# Mutation walk-through: a nanobody against an unannotated freshwater metagenome protein

The target is an unannotated protein from a freshwater metagenome, possibly one domain of a longer chain.

Target sequence: MAPVQVRGIPVAEAFEPYLLDLVKKFKKAGIRADIDTSDDRMQKKIRNAQLEKIPYMMIVGEDDQKAGTVSFRYRNGDQKNGINVDQAIEEILLAIKNRTQI

Starting nanobody, numbered sequentially from its first residue: DVQLVESGGGLVQAGGSLRVSCAASGRTFSLYDMGWFRQAPGKEREFVAAISSNGGDTYYADSVKGRFTISRDSAKNTVYLQMNSLKPEDTAVYYCAAFLVFYPSLWKYLEDDAYWGQGTQVTVSS

Predicted starting complex, target first:
């Protein structure tokens, strides 16, 4: 049983298709990812992800859709915005490997 | 759940400095990214600066970069905005806000879910 590593959280319904495409790409790379498409308000979605201790929250806006980028919020409070998707996948895979070896 | 009280506003001459503070009540201060916003008369509210919950990331509007510095003190549950080289166009009511997660380009989608203070007036005279 393996918990979710990356949770997509749409700030609006318009961004759900792009986030779904990203989830598929992360899954193909071996990252356990899902998306919160519930009708809950944004603050509740974020809080639920924090309570589940999801390591990476994934959020996107219009600029990300145009540029093929993504923003991440880490459980420790760090954030990286506008990251190239392939680069983000590589960094997350490395971080997962390092946690299991440390 | 979170109450925010701004202080430190006032009248200052152009080129001067001022520090505004935002005191948060609640034992959950460490969960929130904190932001400063401002609204001039007849204008929409605009983003000024933000700092992540762990203090590791800061964000600034282009109009204030190099002049304003945001910081937080977890022991005092307080966030600060140090404003240097003030200009008349910085005149506004300055609001403190708390976000569970703050995204600079998306804050308008998040503003209704944030906690807001009542504001403190900053006036910069020429």
């Amino acid at each position: 049983m393996a918990p979710v590593q990356v949770r997509g959280i749409p700030v609006a319904e318009a961004f759900e298709p792009y986030l779904l495409d990203l989830v598929k790409k992360f899954k193909k790379a071996g990252i356990r990812a899902d998306i919160d498409t519930s009708d809950d308000r944004m603050q509740k979605k974020i809080r639920n992800a924090q309570l589940e201790k999801i390591p990476y929250m994934m959020i996107v806006g219009e600029d990300d859709q145009k540029a093929g980028t993504v923003s991440f919020r880490y459980r420790n409070g760090d954030q990286k915005n506008g990251i190239n998707v392939d680069q983000a996948i590589e960094e997350i895979l490395l971080a997962i490997k390092n946690r299991t070896q440390i | 759940d979170v109450q925010l009280v701004e202080s430190g506003g006032g009248l200052v001459q152009a080129g001067g400095s001022l520090r505004v503070s935002c005191a948060a009540s609640g034992r959950t201060f460490s969960l929130y990214d904190m932001g400063w916003f401002r609204q001039a008369p007849g204008k929409e509210r605009e983003f000024v600066a933000a700092i992540s919950s762990n203090g590791g990331d800061t964000y600034y509007a282009d109009s204030v970069k190099g002049r304003f510095t945001i910081s937080r003190d977890s022991a005092k549950n307080t966030v600060y905005l140090q404003m240097n080289s003030l200009k008349p166009e910085d005149t506004a009511v300055y609001y403190c806000a708390a976000f569970l997660v703050f995204y600079p380009s998306l804050w308008k989608y998040l503003e209704d879910d944030a906690y807001w203070g009542q504001g403190t007036q900053v006036t910069v005279s020429s």

Everything below, structures and outcomes alike, is computed by a structure prediction model; no experiment has tested any of it.

1. The first mutant carries Y to D at position 103, in CDR3. It underperforms the starting design by a wide margin in silico, so the starting design remains the template. In the template, the binder's Y103 packs against I59, S71 and Q79 on the target's strands. D103 has no confidently predicted place at the interface. A likely reason is that aspartate is small and charged, and cannot replace the broad aromatic surface of tyrosine.

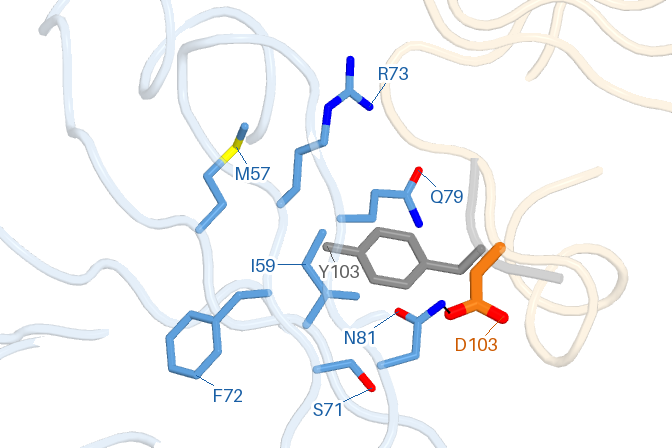
Close-up of Y to D at position 103, with the old side chain gray, the new one orange and the target's residues, among them I59, S71 and Q79, blue. The close-ups each come from a single predicted structure, whose polar contacts are dashed; the description keeps to bonds found in a majority of the models.

2. Next comes L to Y at position 110, also in CDR3. This mutant outperforms the template in silico and becomes the new template. The original L110 packs on target M42, in a helix. Y110 keeps that contact and adds packing on V11, in a target loop, while the binder's own L106 gives up its packing on V11. The larger aromatic side chain probably helps by covering both target residues at once.

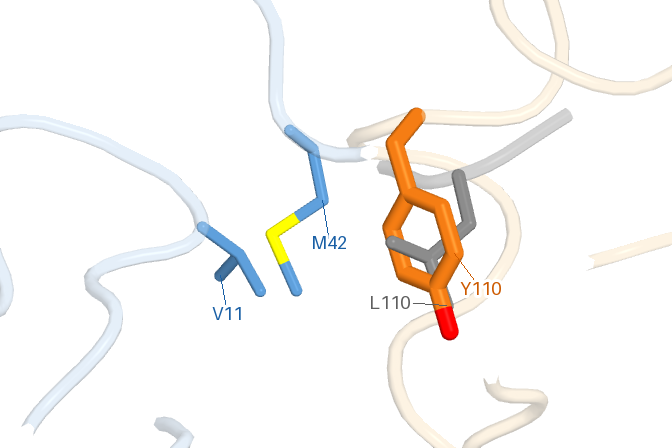
Close-up of L to Y at position 110, with target residues V11 and M42.

3. Two CDR3 mutations arrive together: Y to G at position 103 and A to P at position 114. The calculation strongly disfavors the pair, and the template stays. G103 keeps only marginal contact with target Q79 and N81, in place of tyrosine's packing on I59, S71 and Q79. Position 114 touches target Q43 only slightly, before and after. Nearby, the binder's D112 gains contacts with target R41 and M42, while N54 loses its packing on G77 and D113 its packing on R41. Glycine's lack of a side chain plausibly contributes, but this mutant cannot separate the two mutations.

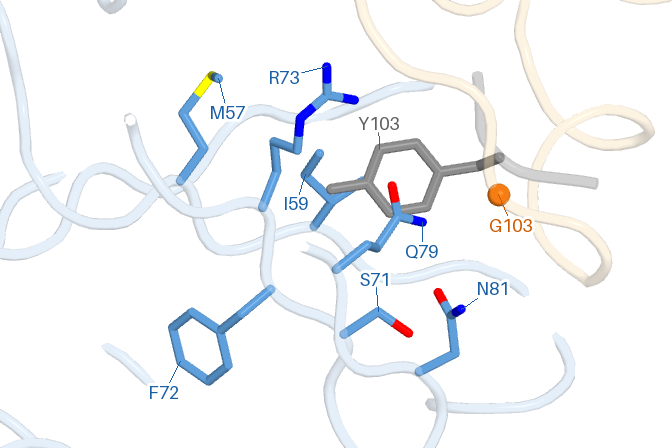
Close-up of Y to G at position 103, with target residues including I59, S71 and Q79.

4. Y to V at position 110 revisits the site changed in the second mutant. The result is a large predicted loss, and the template keeps Y110. V110 still packs on target M42 but no longer on V11. Other binder residues shift in partial compensation: L106 now packs on V11, and Y103 on N81. Valine is much smaller than tyrosine and not aromatic, which may be why it cannot hold both target contacts.

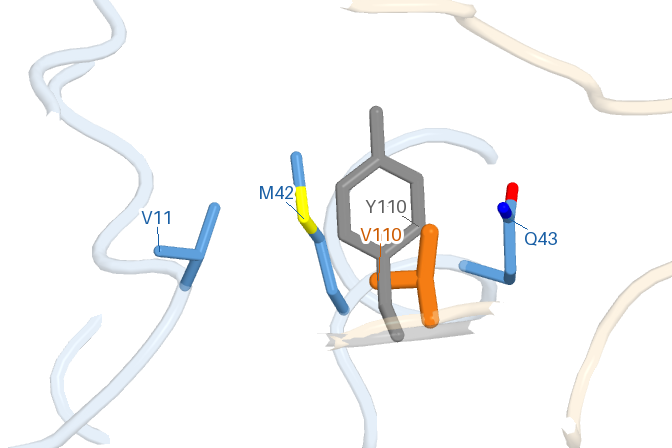
Close-up of Y to V at position 110, with target residues V11, M42 and Q43.

5. This mutant combines N to G at position 54, in CDR2, with F to Y at position 102, in CDR3. It underperforms the template, which is retained. The template's N54 side chain hydrogen-bonds to the backbone of target N76 and to D78, and also packs on G77. G54 only grazes N76 and G77. Y102 preserves the hydrogen bond that the backbone at 102 makes to target Q79. The binder's Y103 gains hydrogen bonds to target D64 and S71 but loses its packing on Q79. Glycine has no side chain with which to replace asparagine's hydrogen bonds, a plausible part of the loss, though the share due to each mutation is unknown.

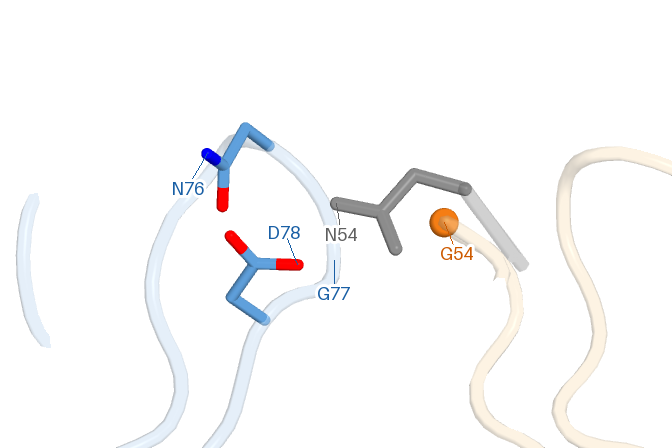
Close-up of N to G at position 54, with target residues N76, G77 and D78.

6. F to G at position 102 is now tried alone. It is strongly disfavored by the calculation, and the template is unchanged. The only contact listed for F102 is its backbone hydrogen bond to target Q79, and G102 has no confidently predicted position. Since glycine also has a backbone, that contact alone does not explain the result. Losing a large aromatic side chain may matter in a way the contacts do not show.

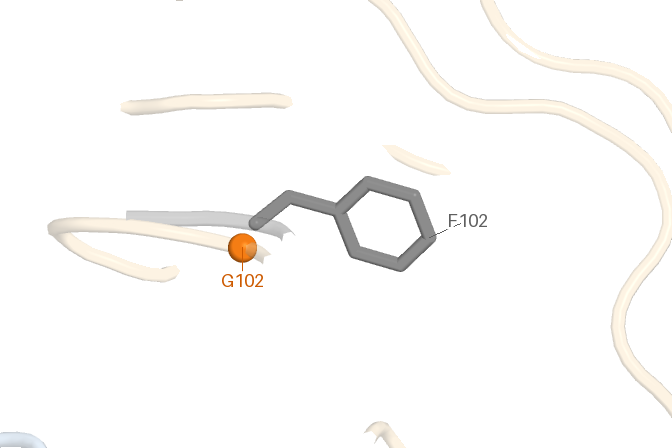
Close-up of F to G at position 102, where no target residue is near enough to be drawn.

7. D to E at position 57, in CDR2, leaves the prediction essentially level with the template, which is kept. D57 lies close to target D78, a residue of the same charge, and its side chain hydrogen-bonds to the backbone of Q79. E57 makes only slight contact with Q79. Elsewhere, the backbone of the binder's D112 gains a hydrogen bond to target R41. The mutation preserves charge and adds length; the contacts do not settle why the lost hydrogen bond costs so little.

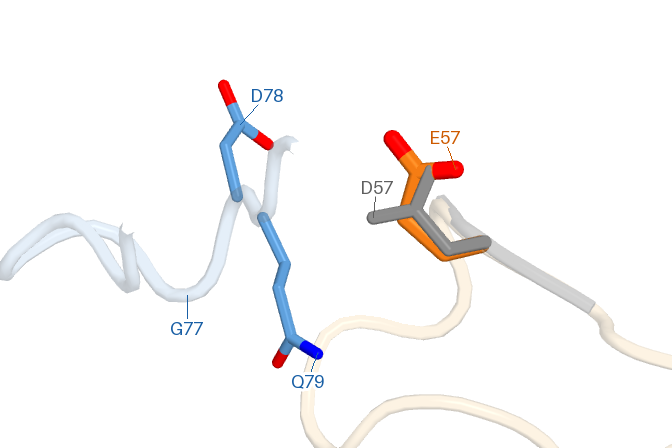
Close-up of D to E at position 57, with target residues G77, D78 and Q79.

8. F to N at position 102 gives another single-mutation test of that site. The mutant falls far behind the template in silico, so F102 stays. As with glycine, the new residue has no confident placement, and the backbone hydrogen bond to target Q79 is no longer predicted. Asparagine is smaller and polar, so it cannot supply phenylalanine's hydrophobic aromatic surface, although no listed contact shows what that surface does here.

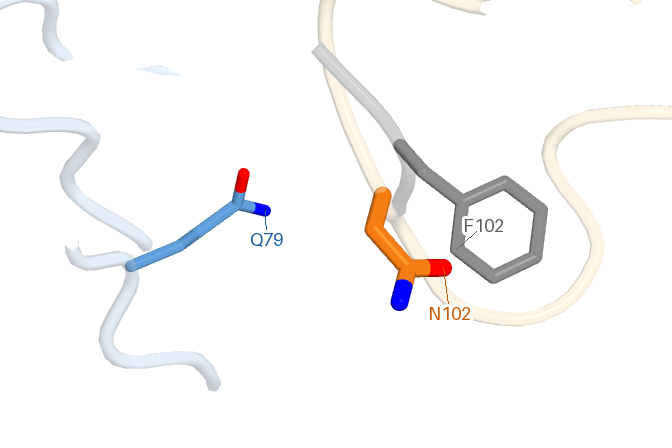
Close-up of F to N at position 102, with target residue Q79.

9. Y to G at position 103 returns, this time without the proline at 114. The predicted loss is again large, and the template holds. G103 is not confidently placed, and the packing on target I59, S71 and Q79 disappears. This mutant shows that glycine at 103 is enough for a large loss by itself, consistent with a need for side-chain bulk. The effect of A to P at position 114 remains unisolated.

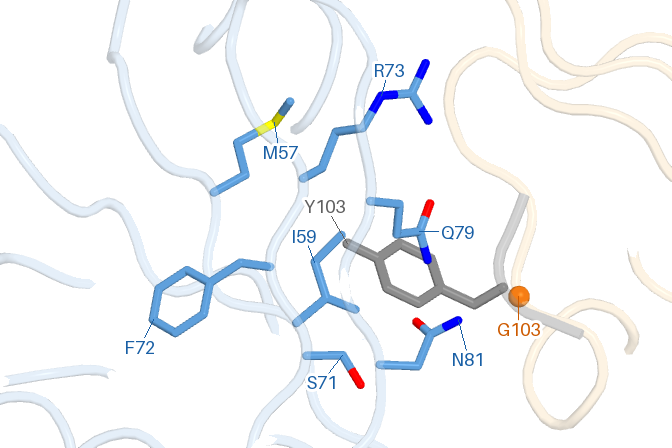
Close-up of Y to G at position 103, with target residues including I59, S71 and Q79.

10. Here D to S at position 33, in CDR1, is paired with D to S at position 57, in CDR2. The mutant underperforms by a wide margin, leaving the template in place. D33 forms a salt bridge with target R73; S33 instead hydrogen-bonds to Q79. S57 keeps the hydrogen bond to the backbone of Q79 and adds one to D78. Meanwhile, the binder's N54 loses its hydrogen bond to D78, and D113 its bond to the backbone of M42. Serine is uncharged and cannot form the salt bridge with R73, a likely contributor, but the two mutations are not separated.

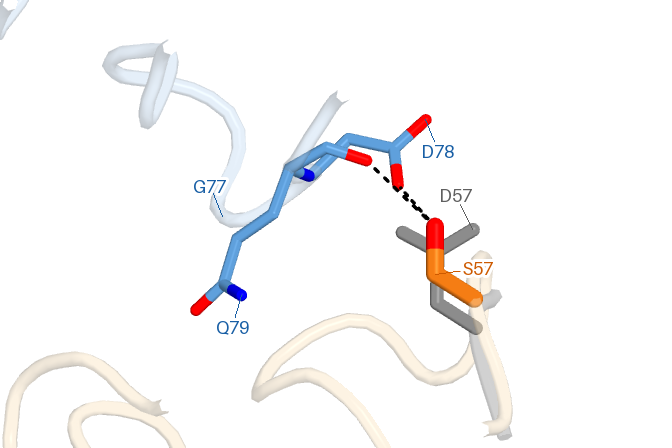
Close-up of D to S at position 57, with target residues G77, D78 and Q79.

11. Neighboring CDR3 residues change together: F to S at position 102 and Y to F at position 103. The calculation disfavors this mutant, and the template carries on. F103 retains tyrosine's packing on target I59, S71 and Q79, as its aromatic ring would suggest. S102 has only faint contact with R73 and Q79, without the earlier backbone hydrogen bond to Q79. The contacts point toward position 102 as the weaker spot, but the pairing leaves that unproven.

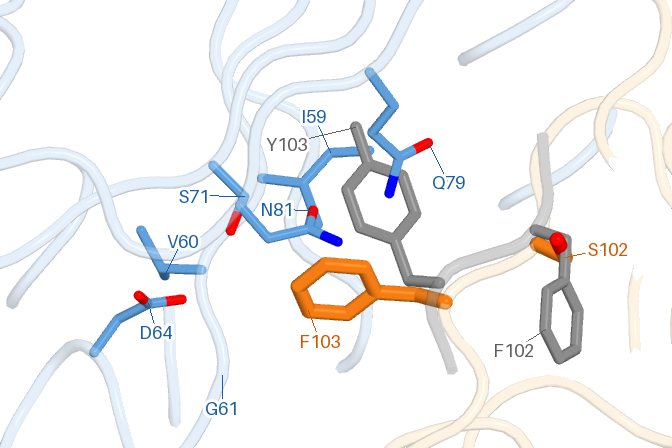
Close-up of Y to F at position 103 and F to S at position 102, with target residues including I59, S71 and Q79.

12. D to N at position 33 is combined with Y to F at position 103. The outcome is a large predicted loss, and the template survives. Neither new residue is confidently placed, so both the salt bridge to target R73 and the packing on I59, S71 and Q79 vanish. Asparagine is close to aspartate in size but carries no charge, which could explain part of the loss. The contribution of F103 cannot be told apart from it.

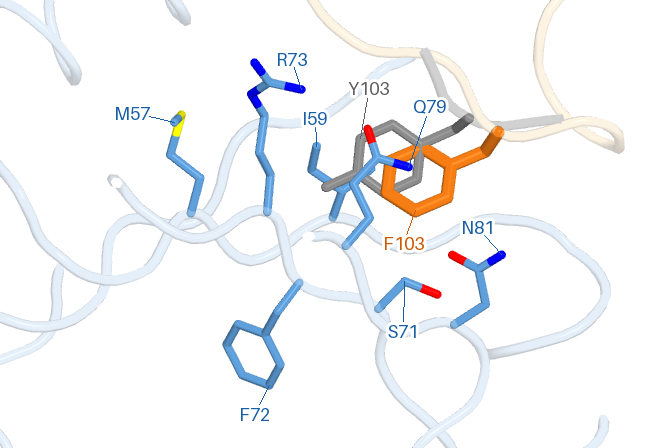
Close-up of Y to F at position 103, with target residues including I59, S71 and Q79.

13. D to E at position 57 reappears, now with D to E at position 113, in CDR3. This mutant is favored by the calculation and becomes the new template. D113 already forms a salt bridge with target R41, packs on R41 and Q43, and hydrogen-bonds to the backbone of M42. E113 keeps all of these, packs on M42 as well, and adds a side-chain hydrogen bond to the backbone of Q43. The binder's D112 also gains a salt bridge with R41. Glutamate's extra length, with the same charge, may allow the wider contact. Because D to E at 57 alone made no real difference, the gain probably depends on position 113, though that mutation is not tested alone.

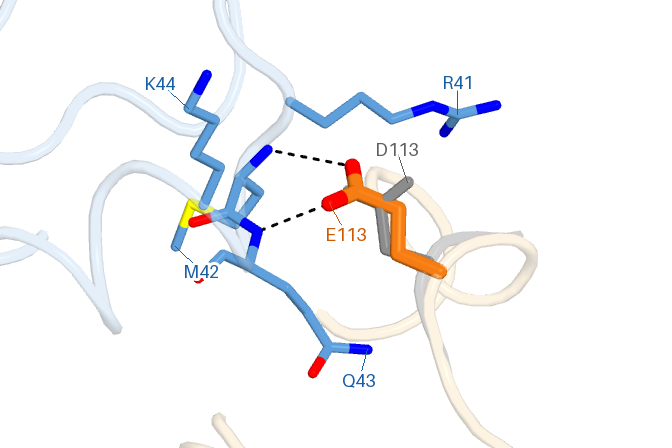
Close-up of D to E at position 113, with target residues R41, M42, Q43 and K44.

14. N to T at position 54 tests this CDR2 site by itself. It brings a predicted loss, and the template remains. T54 still packs on target G77, but the hydrogen bonds to the backbone of N76 and to D78 are gone. Threonine lacks asparagine's amide group, which plausibly accounts for the missing bonds.

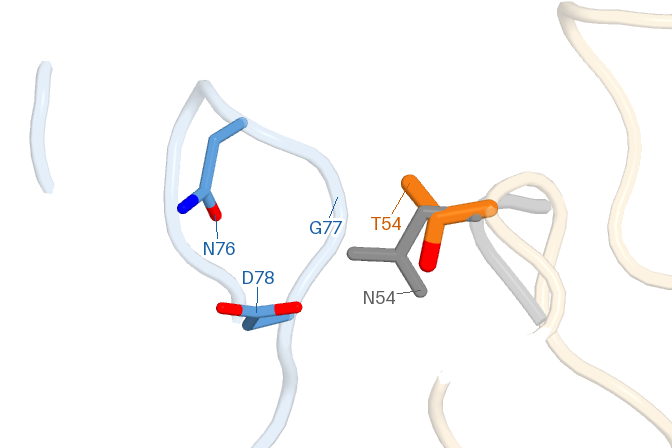
Close-up of N to T at position 54, with target residues N76, G77 and D78.

15. F to E at position 102 and Y to R at position 103 replace two adjacent aromatic residues with charged ones. In silico, the mutant trails the template by a wide margin and is not carried forward. Neither residue has a confident position, and the contacts with target I59, S71 and Q79 are lost. Charged side chains are probably poor substitutes for aromatic surface here, although the pair does not show which one does more harm.

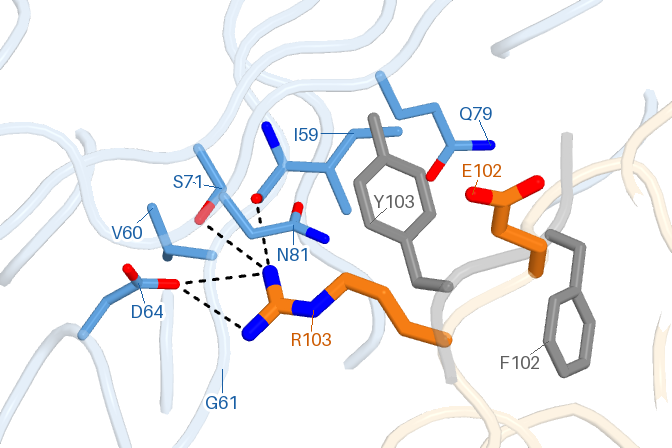
Close-up of Y to R at position 103 and F to E at position 102, with target residues including I59, S71 and Q79.

16. The last mutant has E to G at position 113. It underperforms the template, which therefore stands. G113 only brushes target Q43, whereas E113 holds R41 through a salt bridge, packs on R41, M42 and Q43, and hydrogen-bonds to the backbone of M42 and Q43. Glycine has neither charge nor side chain, so it cannot form that salt bridge.

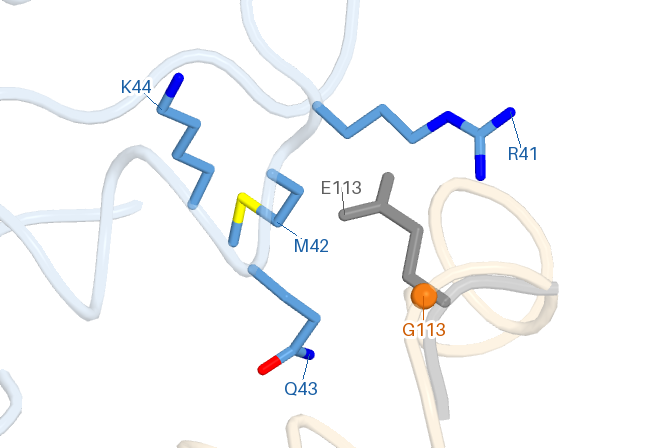
Close-up of E to G at position 113, with target residues R41, M42, Q43 and K44.

The overall best design is the mutant from paragraph 13, which differs from the start by D to E at 57, L to Y at 110 and D to E at 113. It far outperforms the starting design in silico, and its interface is predicted with moderate confidence.

Final nanobody sequence: DVQLVESGGGLVQAGGSLRVSCAASGRTFSLYDMGWFRQAPGKEREFVAAISSNGGETYYADSVKGRFTISRDSAKNTVYLQMNSLKPEDTAVYYCAAFLVFYPSLWKYYEDEAYWGQGTQVTVSS

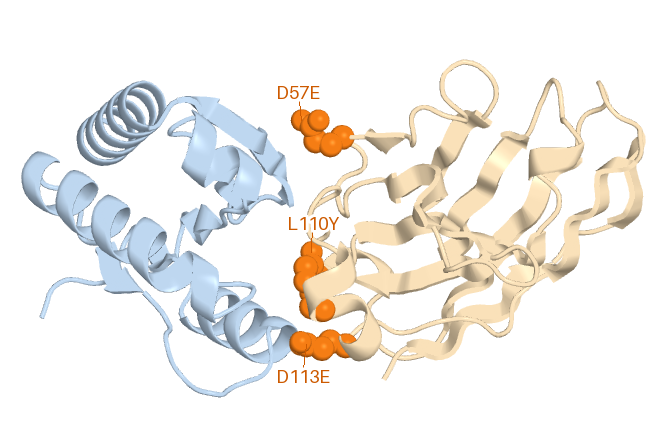
The whole final complex, with the target pale blue, the binder pale orange and the side chains that differ from the start shown as orange spheres.

What does this target want from a binder? The predictions favor an aromatic anchor at 103, packed on target I59, S71 and Q79. Aspartate and glycine both fail there alone; phenylalanine can keep the packing, but is tried only alongside other mutations. Phenylalanine is best kept at 102, where glycine and asparagine each bring a large loss, even though the contacts do not explain why. At 110, a large aromatic residue that reaches both V11 and M42 is favored over leucine or valine.

Around this core, polar and charged residues match particular partners. Acidic residues suit 113, facing target R41, with glutamate the likely improvement and glycine a predicted loss. An acidic residue at 33 appears valuable for its salt bridge with R73, though its uncharged replacements are tested only in pairs. Asparagine suits 54, where threonine loses the hydrogen bonds to N76 and D78. Position 57 tolerates either aspartate or glutamate. The main things to avoid are small or charged replacements for the aromatic residues at 102 and 103, and the loss of negative charge opposite the target's arginines.